# Shaping a minibinder for a Runella DUF6155 protein

The target is a DUF6155 family protein from Runella sp., possibly a single domain of it. Its site is built from helices and loops, with aromatic and aliphatic side chains lying among charged ones.

Target sequence: MAKQKLSDLKKYLVTLDEEALREEVLKLFSKFSQVQAHYAQEFMSETERKNNLDAYKKKIRGQFWTSTGNRRKKINYREIRRLLSEFENVSLFPYELTDLILYRVEVATEYASLMRGMTEVGYNAAHKSFEKALALMDEHKLGDYFQVRCEALFKFKYLDGWYVSLLKEAFKRYFV

Starting binder, 63 residues: DFDDALSEVIRAGIRDFNEFMRVMIPIIVKYSGGDSDEFHRLYYKAYEAFRRYLRRRGLRLRR

Predicted starting complex, target first:
């Protein structure tokens, strides 16, 4: 299915001259936010990148807390995964992605601390994200930059001990 | 200083952005002194220098 539609698109594009190809790209850019996001990485200023990362952090936090600070009773883990994947697909800088994934872990851990617990599903999802963040830190030499934030996760109170053990075990595989 | 270190790494001729940044990250951490805003500034400065270097050589950025 996708290969046949790609083949049809290729045949169409061969019929277009340079100006028409530019117009096609500009039409796609004007119509689709995903295309806008794709090219935004080329054009984003330093400040715009920081604001974009902060916007995603706000969206992640919003999955755990309402805008008025009330806890959410049901956590939409599918939406959290969607937000992280969306950022990963358009992010140019590995440290930005690492920062966001670690923030997702921080928010979930803070939530569990304040609620004096979380579901096993919730803890396991946070732990998987922590492992991904650690792997990115190792791959991109970001360990020293993020170490203090990682260690701060172990200081939250009222967490289930097995969760803290999972975080510490993962951390020790990457840090001495 | 940071600019001298950046120039040295650029002269090494690394074409892959992630490979380039793996070399630069320890240097960025050193000169940022633990400040998140300074880390971001130096990271972006290194990115822009790398991008200019590739463009002058007719090379494409690799992710």
């Amino acid at each position: 299915m996708a290969k046949q539609k790609l083949s049809d698109l290729k045949k169409y594009l061969v019929t277009l001259d340079e100006e028409a190809l530019r117009e096609e790209v500009l039409k796609l850019f004007s119509k689709f936010s995903q295309v806008q996001a794709h090219y935004a990485q080329e054009f984003m200023s330093e400040t715009e990148r920081k604001n974009n990362l902060d916007a995603y952090k706000k969206k992640i936090r919003g999955q755990f807390w309402t805008s008025t600070g009330n806890r959410r009773k049901k956590i939409n883990y599918r939406e959290i995964r969607r937000l992280l994947s969306e950022f990963e697909n358009v992010s140019l800088f590995p440290y930005e992605l690492t920062d966001l994934i670690l923030y997702r872990v921080e928010v979930a851990t803070e939530y569990a601390s304040l609620m004096r617990g979380m579901t096993e599903v919730g803890y396991n999802a946070a732990h998987k994200s922590f492992e991904k963040a650690l792997a990115l830190m190792d791959e991109h030499k970001l360990g020293d930059y993020f170490q203090v934030r990682c260690e701060a996760l172990f200081k939250f109170k009222y967490l289930d001990g097995w969760y803290v053990s999972l975080l510490k075990e993962a951390f020790k595989r990457y840090f001495v | 200083d940071f600019d001298d270190a950046l120039s040295e790494v650029i002269r090494a001729g690394i074409r892959d952005f992630n490979e380039f940044m793996r070399v630069m990250i320890p240097i960025i951490v050193k000169y940022s002194g633990g400040d998140s805003d300074e880390f971001h500034r130096l990271y972006y400065k290194a990115y822009e220098a790398f991008r200019r270097y590739l463009r002058r050589r007719g090379l494409r950025l690799r992710r």

The binder meets the site with its second and third helices and its C-terminal tail. All structures here are computed models, and the binding outcomes are predictions drawn from them.

## Helix 3 and the target's aromatic residues

Binder Phe39, in helix 3, rests against target Tyr95 and Tyr145. How does F39Y compare with the starting design in predicted affinity?

Result: It falls far short, and modelling finds no reliable pose. The only addition is a hydroxyl, which suggests that this spot lacks either room or a partner for a polar group.

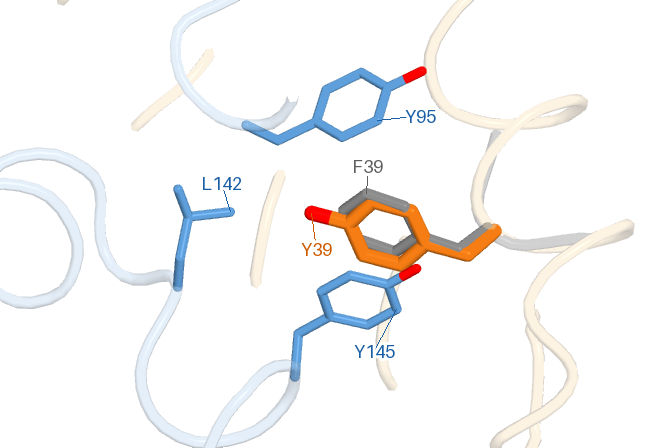
F39Y laid onto the earlier design's pose near Tyr95, Leu142 and Tyr145, with the old side chain gray, the new one orange and target residues blue. In every panel, a dashed line is a polar contact in that particular model; the text follows the consensus of the predictions, so the two can differ.

Binder Arg41, also in helix 3, only grazes target Glu46. Is R41K predicted to bind worse than the starting design?

Result: No, they are comparable. Lysine keeps the positive charge and the marginal contact, so the interface probably changes little.

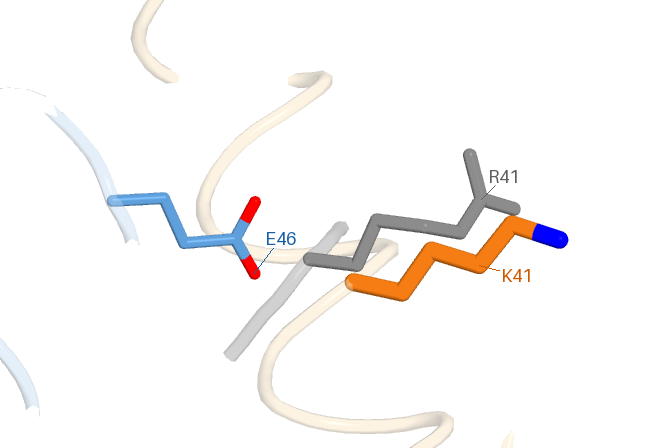
R41K beside target Glu46.

Binder Ser36, earlier in that helix, hydrogen-bonds to target Tyr145. Does S36F leave predicted affinity intact?

Result: No, it drops. Phenylalanine lies against Tyr145 but cannot form the hydrogen bond. Either that loss or the ring's bulk may be responsible.

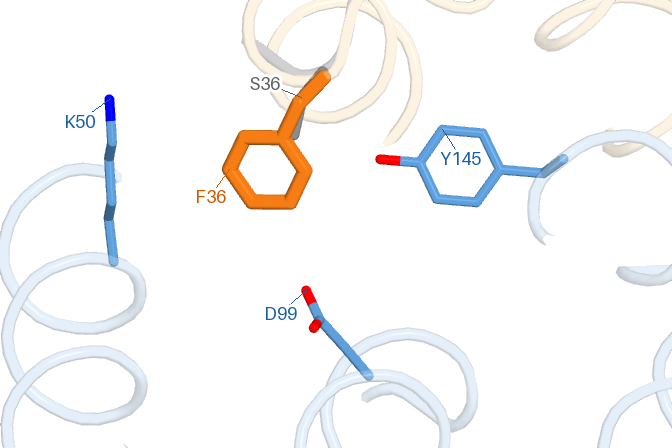
S36F with target Lys50, Asp99 and Tyr145.

Binder Tyr44, in helix 3, contacts target Ser45, Glu46 and Phe93. Is Y44W a favourable edit?

Result: It is predicted to be neutral. Tryptophan keeps these contacts and also reaches Arg49. A larger ring seems to fit without adding anything useful, and the starting design remains the best so far.

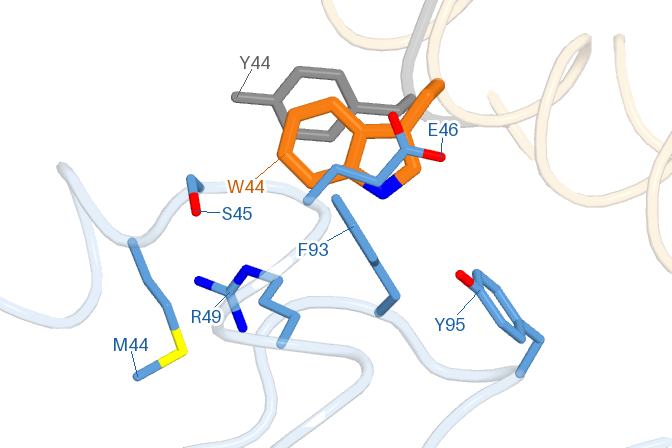
Y44W with target Ser45, Glu46, Arg49 and Phe93.

Binder Phe39 touches target Tyr95 and Tyr145, while Tyr43, a helical turn away, touches Phe93 and Tyr95. How does F39L/Y43W compare with the best design so far?

Result: Its predicted affinity is far lower. Leu39 still meets both tyrosines, but Trp43 trades Tyr95 for Leu92. Helix 2 contacts shift too: binder Phe17 moves from Phe93 to Leu92, and Asn18 and Arg22 lose His140. The pair may alter how the binder sits, though neither edit can be blamed alone.

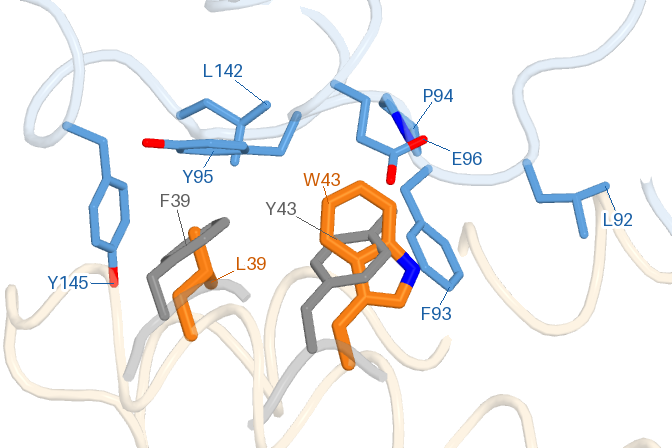
F39L/Y43W among target Leu92, Phe93, Tyr95, Leu142 and Tyr145.

## Helix 2 and the tail

Binder Val23, in helix 2, has no steady target contact. Arg63, at the tail's end, touches target Leu92 and hydrogen-bonds to the Ser91 backbone. Is V23E/R63Y worse at binding than the best design so far?

Result: No, it is predicted to be better, and both edits are carried forward. Glu23 brushes Lys141, while Tyr63 stays on Leu92 without the hydrogen bond. Elsewhere, binder Asp37 gains a salt bridge to Lys50, Ser36 loses its bond to Tyr145, and Tyr47 loses Leu92. An acid near a lysine and a ring against a leucine are both plausible pairings, but their contributions cannot be separated.

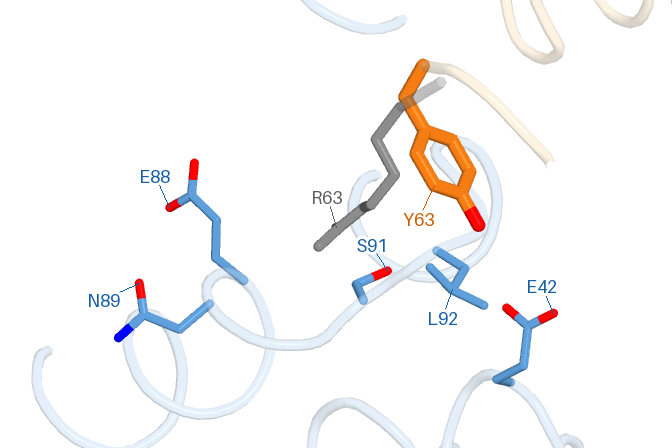
R63Y near target Ser91 and Leu92.

Binder Ile25, in helix 2, lies against target Lys141 and Leu142, and Arg41 grazes Glu46. Does I25Y/R41Y preserve the affinity of the new best design so far?

Result: No, predicted affinity drops sharply, with no dependable pose. Crowding at the more closely engaged position 25 is a reasonable guess, but the tyrosine at 41 could also contribute.

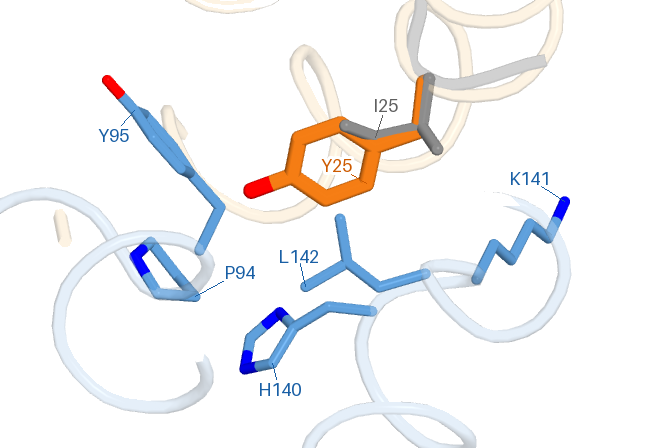
I25Y near target His140, Lys141 and Leu142.

## The faces around target Tyr95 and Phe93

Binder Phe39 still sits against target Tyr95 and Tyr145. Is F39H favourable for binding?

Result: No, it is predicted to be strongly unfavourable, and the complex cannot be modelled with confidence. Histidine is aromatic but smaller and more polar. As with tyrosine, a ring alone seems insufficient in these hydrophobic surroundings.

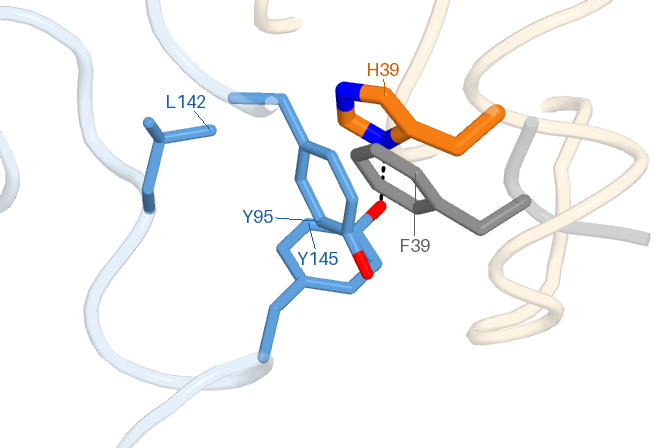
F39H with target Tyr95, Leu142 and Tyr145.

Binder Tyr44 now touches target Ser45, Glu46, Arg49 and Phe93, and hydrogen-bonds to the Met44 backbone. How does Y44S measure up to the best design so far?

Result: It falls short in predicted affinity. Serine keeps only the Glu46 contact, although binder Ser36 regains its bond to Tyr145. Since tryptophan is tolerated here, the likely cost is the surface that a ring covers.

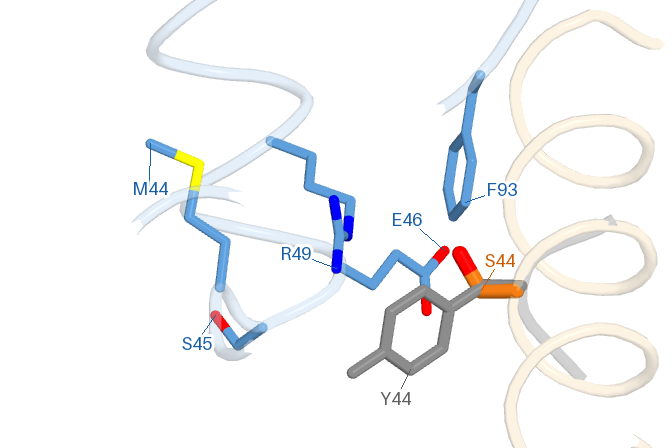
Y44S with target Met44, Ser45, Glu46, Arg49 and Phe93.

Binder Phe17, in helix 2, contacts target Phe93, and Phe39 contacts Tyr95 and Tyr145. Is F17Y/F39L worse at binding than the best design so far?

Result: Yes, it is predicted to be far worse, and no trustworthy pose emerges. Both variants containing F39L fare badly, which casts suspicion on leucine. It is never tried alone, however, and the hydroxyl at 17 may matter too.

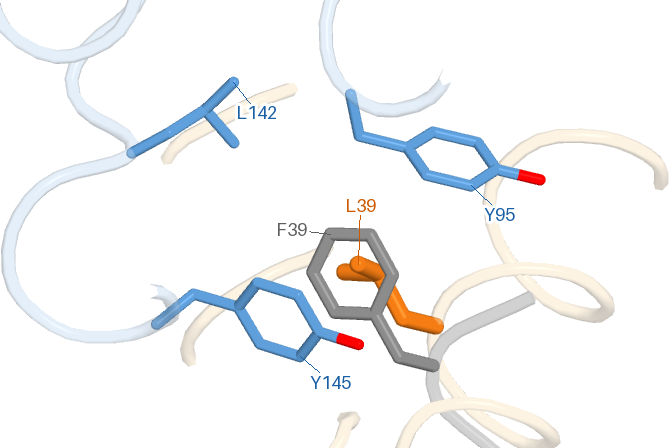
F39L with target Tyr95, Leu142 and Tyr145.

Valine offers a small, branched, nonpolar alternative to binder Phe39 beside target Tyr95 and Tyr145. Does F39V leave affinity intact?

Result: No, predicted affinity falls steeply, and the pose is uncertain. Valine is probably too short to fill the space. Together, the edits at 39 suggest a need for both phenylalanine's shape and its nonpolar character.

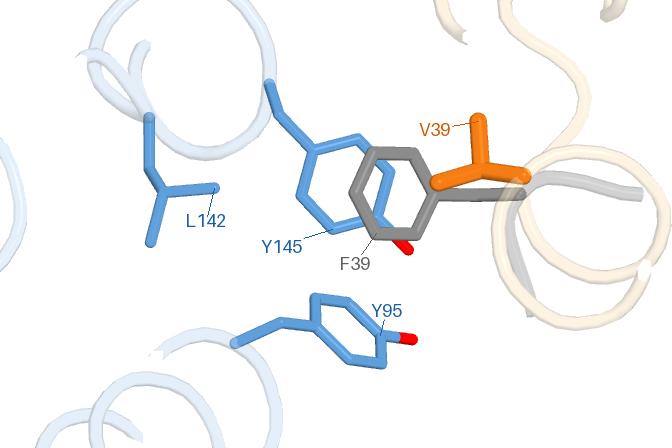
F39V with target Tyr95, Leu142 and Tyr145.

Binder Tyr44 spans target Ser45, Glu46, Arg49 and Phe93 while bonding to the Met44 backbone. Is Y44F, which removes its hydroxyl, a favourable edit?

Result: Yes, binding is predicted to improve, and Phe44 is carried forward. The ring keeps its packing partners and gives up the hydrogen bond. That bond may not repay the cost of taking a hydroxyl out of water, though the contacts alone do not explain the gain.

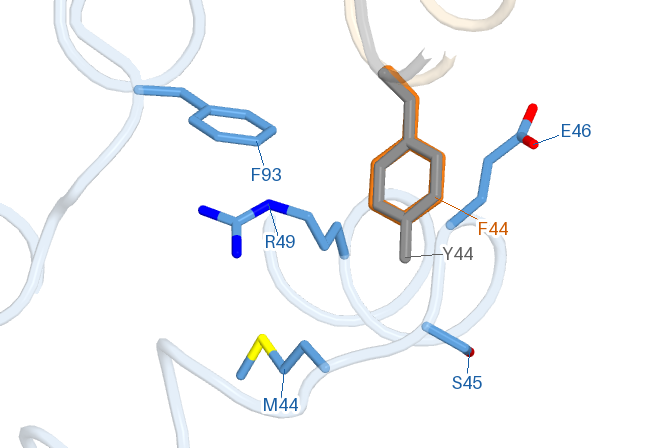
Y44F with target Met44, Ser45, Glu46, Arg49 and Phe93.

## Helix 2 along target residues 139 to 145

In helix 2, binder Arg22 lies against target His140 and Lys141, and Val29 against Tyr145. How does R22W/V29K compare with the best design so far, which now includes Phe44?

Result: Its predicted binding is much weaker, with no convincing pose. A rigid, bulky ring may not fit at 22, or a charge may be poorly tolerated against Tyr145. This variant cannot distinguish the two.

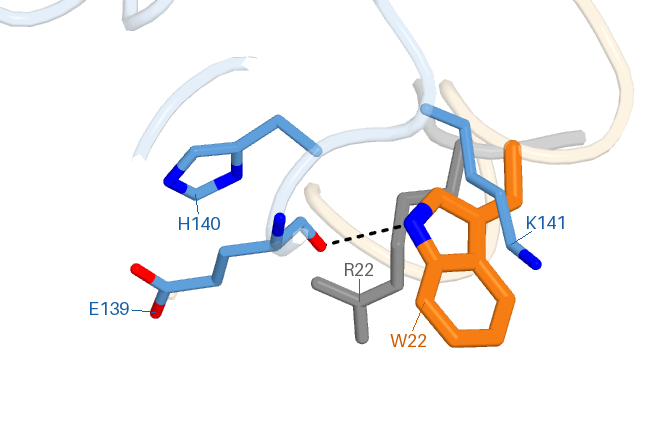
R22W near target Glu139, His140 and Lys141.

Binder Arg22 contacts target His140 and Lys141, while Arg41 only skims Glu46. Is R22K/R41L worse at binding than the best design so far?

Result: No, the predictions are comparable, and neither edit is kept. Lys22 retains arginine's partners and adds a hydrogen bond to the Glu139 backbone. Leu41 stays marginal. Lysine seems an adequate substitute at 22, and a charge at 41 appears dispensable.

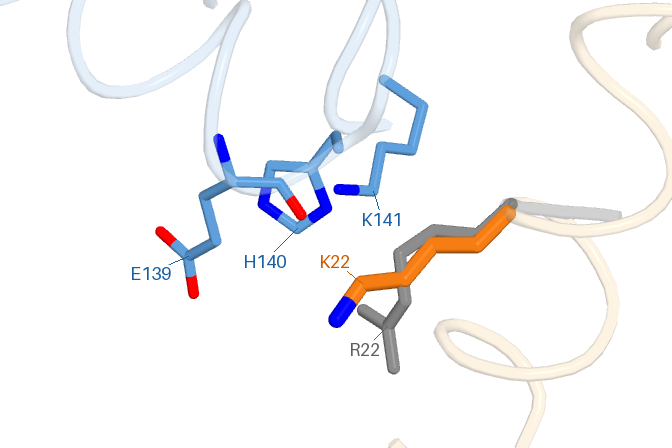
R22K near target Glu139, His140 and Lys141.

Binder Ile25 now touches target Leu142, and Val29 touches Tyr145. Does I25T/V29I leave affinity unchanged?

Result: No, predicted affinity increases, and both edits are carried forward. Thr25 meets Lys141 and Leu142, while Ile29 reaches Asp144 as well as Tyr145. Binder Pro26 picks up Lys141, and Phe17 picks up Leu92. Binder His40 loses its hydrogen bonds to Tyr95 and the Glu46 backbone, leaving Glu46 and packing against Tyr95. Less bulk at 25 and more at 29 may seat helix 2 better, but the credit belongs to the pair.

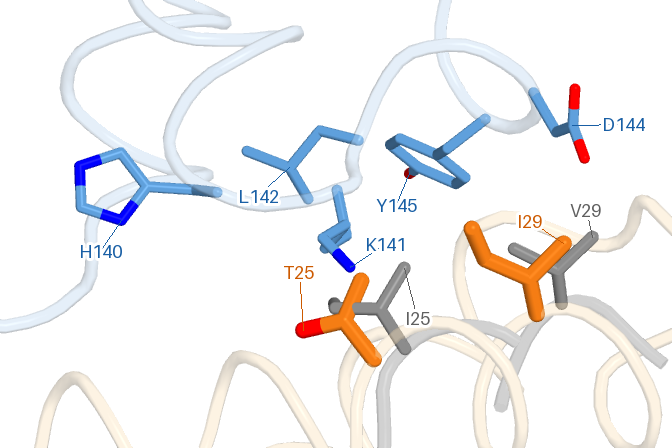
I25T/V29I along target Lys141, Leu142, Asp144 and Tyr145.

## Helix 3 and the tail around target Leu92 and Phe93

Binder Tyr43 rests on target Phe93 and Tyr95, and Leu61, in the tail, on Glu42 and Leu92. Is Y43D/L61Y favourable relative to the updated best design so far?

Result: No, it is predicted to be highly unfavourable. Asp43 keeps Phe93 but loses Tyr95. Tyr61 hydrogen-bonds to Glu42 but leaves Leu92, as does binder Tyr63. New contacts elsewhere, including binder Met21 with Phe93, do not compensate. A short acid probably suits this aromatic surface poorly, and uncovering Leu92 may add to the cost.

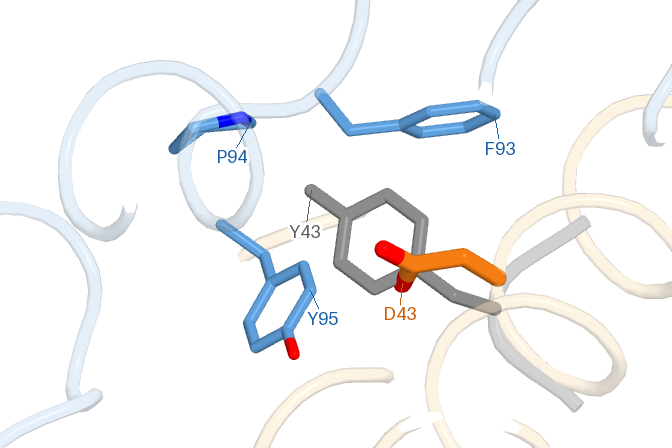
Y43D beside target Phe93, Pro94 and Tyr95.

In helix 3, binder Tyr47 covers target Leu92 and Phe93, and both it and Arg51 hydrogen-bond to the Glu42 backbone. How does Y47N/R51H compare with the best design so far?

Result: It falls far short in predicted affinity. Asn47 retains only Phe93, His51 scarcely reaches Glu42, and both hydrogen bonds disappear. Binder Phe17 and Leu61 also lose Leu92, and Leu61 loses Glu42. The shorter side chains probably loosen this whole region, though their separate effects are unknown.

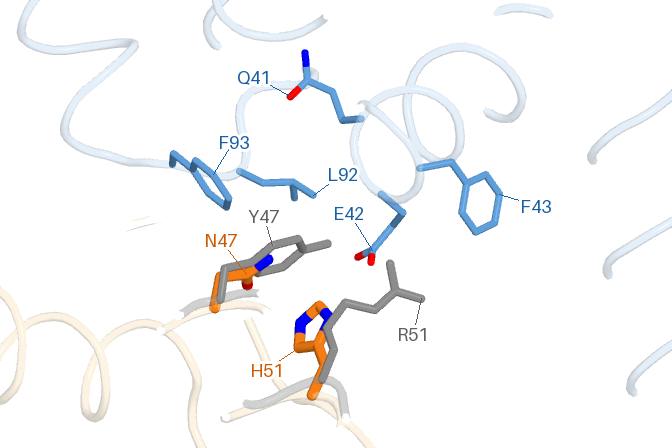
Y47N/R51H near target Glu42, Leu92 and Phe93.

## What this target wants

The best design overall carries V23E/I25T/V29I/Y44F/R63Y. It is predicted to bind far better than the starting design, with a confidently modelled interface.

Final binder: DFDDALSEVIRAGIRDFNEFMREMTPIIIKYSGGDSDEFHRLYFKAYEAFRRYLRRRGLRLRY

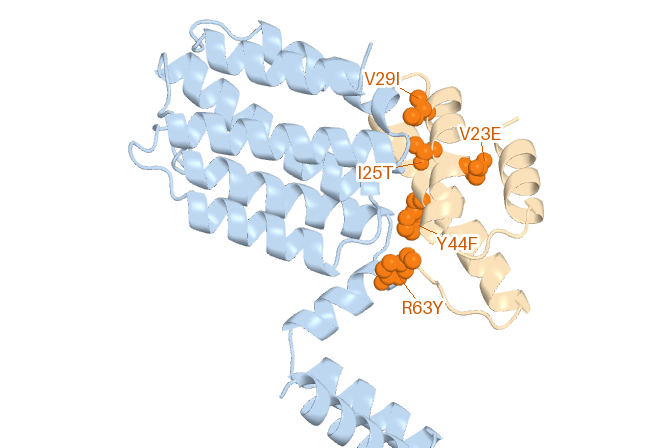
The final complex, with the target pale blue, the binder pale orange and side chains that differ from the start as orange spheres.

The predictions favor aromatic binder residues over target Leu92, Phe93, Tyr95 and Tyr145. The clearest requirement is Phe39, where tyrosine, histidine and valine each cause a large predicted loss. Position 44 favors a ring, preferably phenylalanine. Phe17, Tyr43 and Tyr47 also look worth keeping, although they are only ever changed alongside another residue.

Along helix 2, the models favor compact Thr25 paired with nonpolar Ile29, and accept arginine or lysine at 22. Toward the tail, they support Arg51 reaching the target's Glu42 backbone, with Leu61 and Tyr63 covering Leu92; the benefit of Tyr63 is seen only together with Glu23. Binder Asp37 supplies a salt bridge to target Lys50, while position 41 accepts arginine, lysine or leucine.

The predictions argue against phenylalanine at 36 and serine at 44. More tentatively, they discourage large rings at 22 and 25, a charge at 29, and short polar residues at 43 and 47. Close nonpolar fit appears to be a better guide here than added hydrogen bonds, since every predicted improvement gives up a hydrogen bond somewhere in the interface.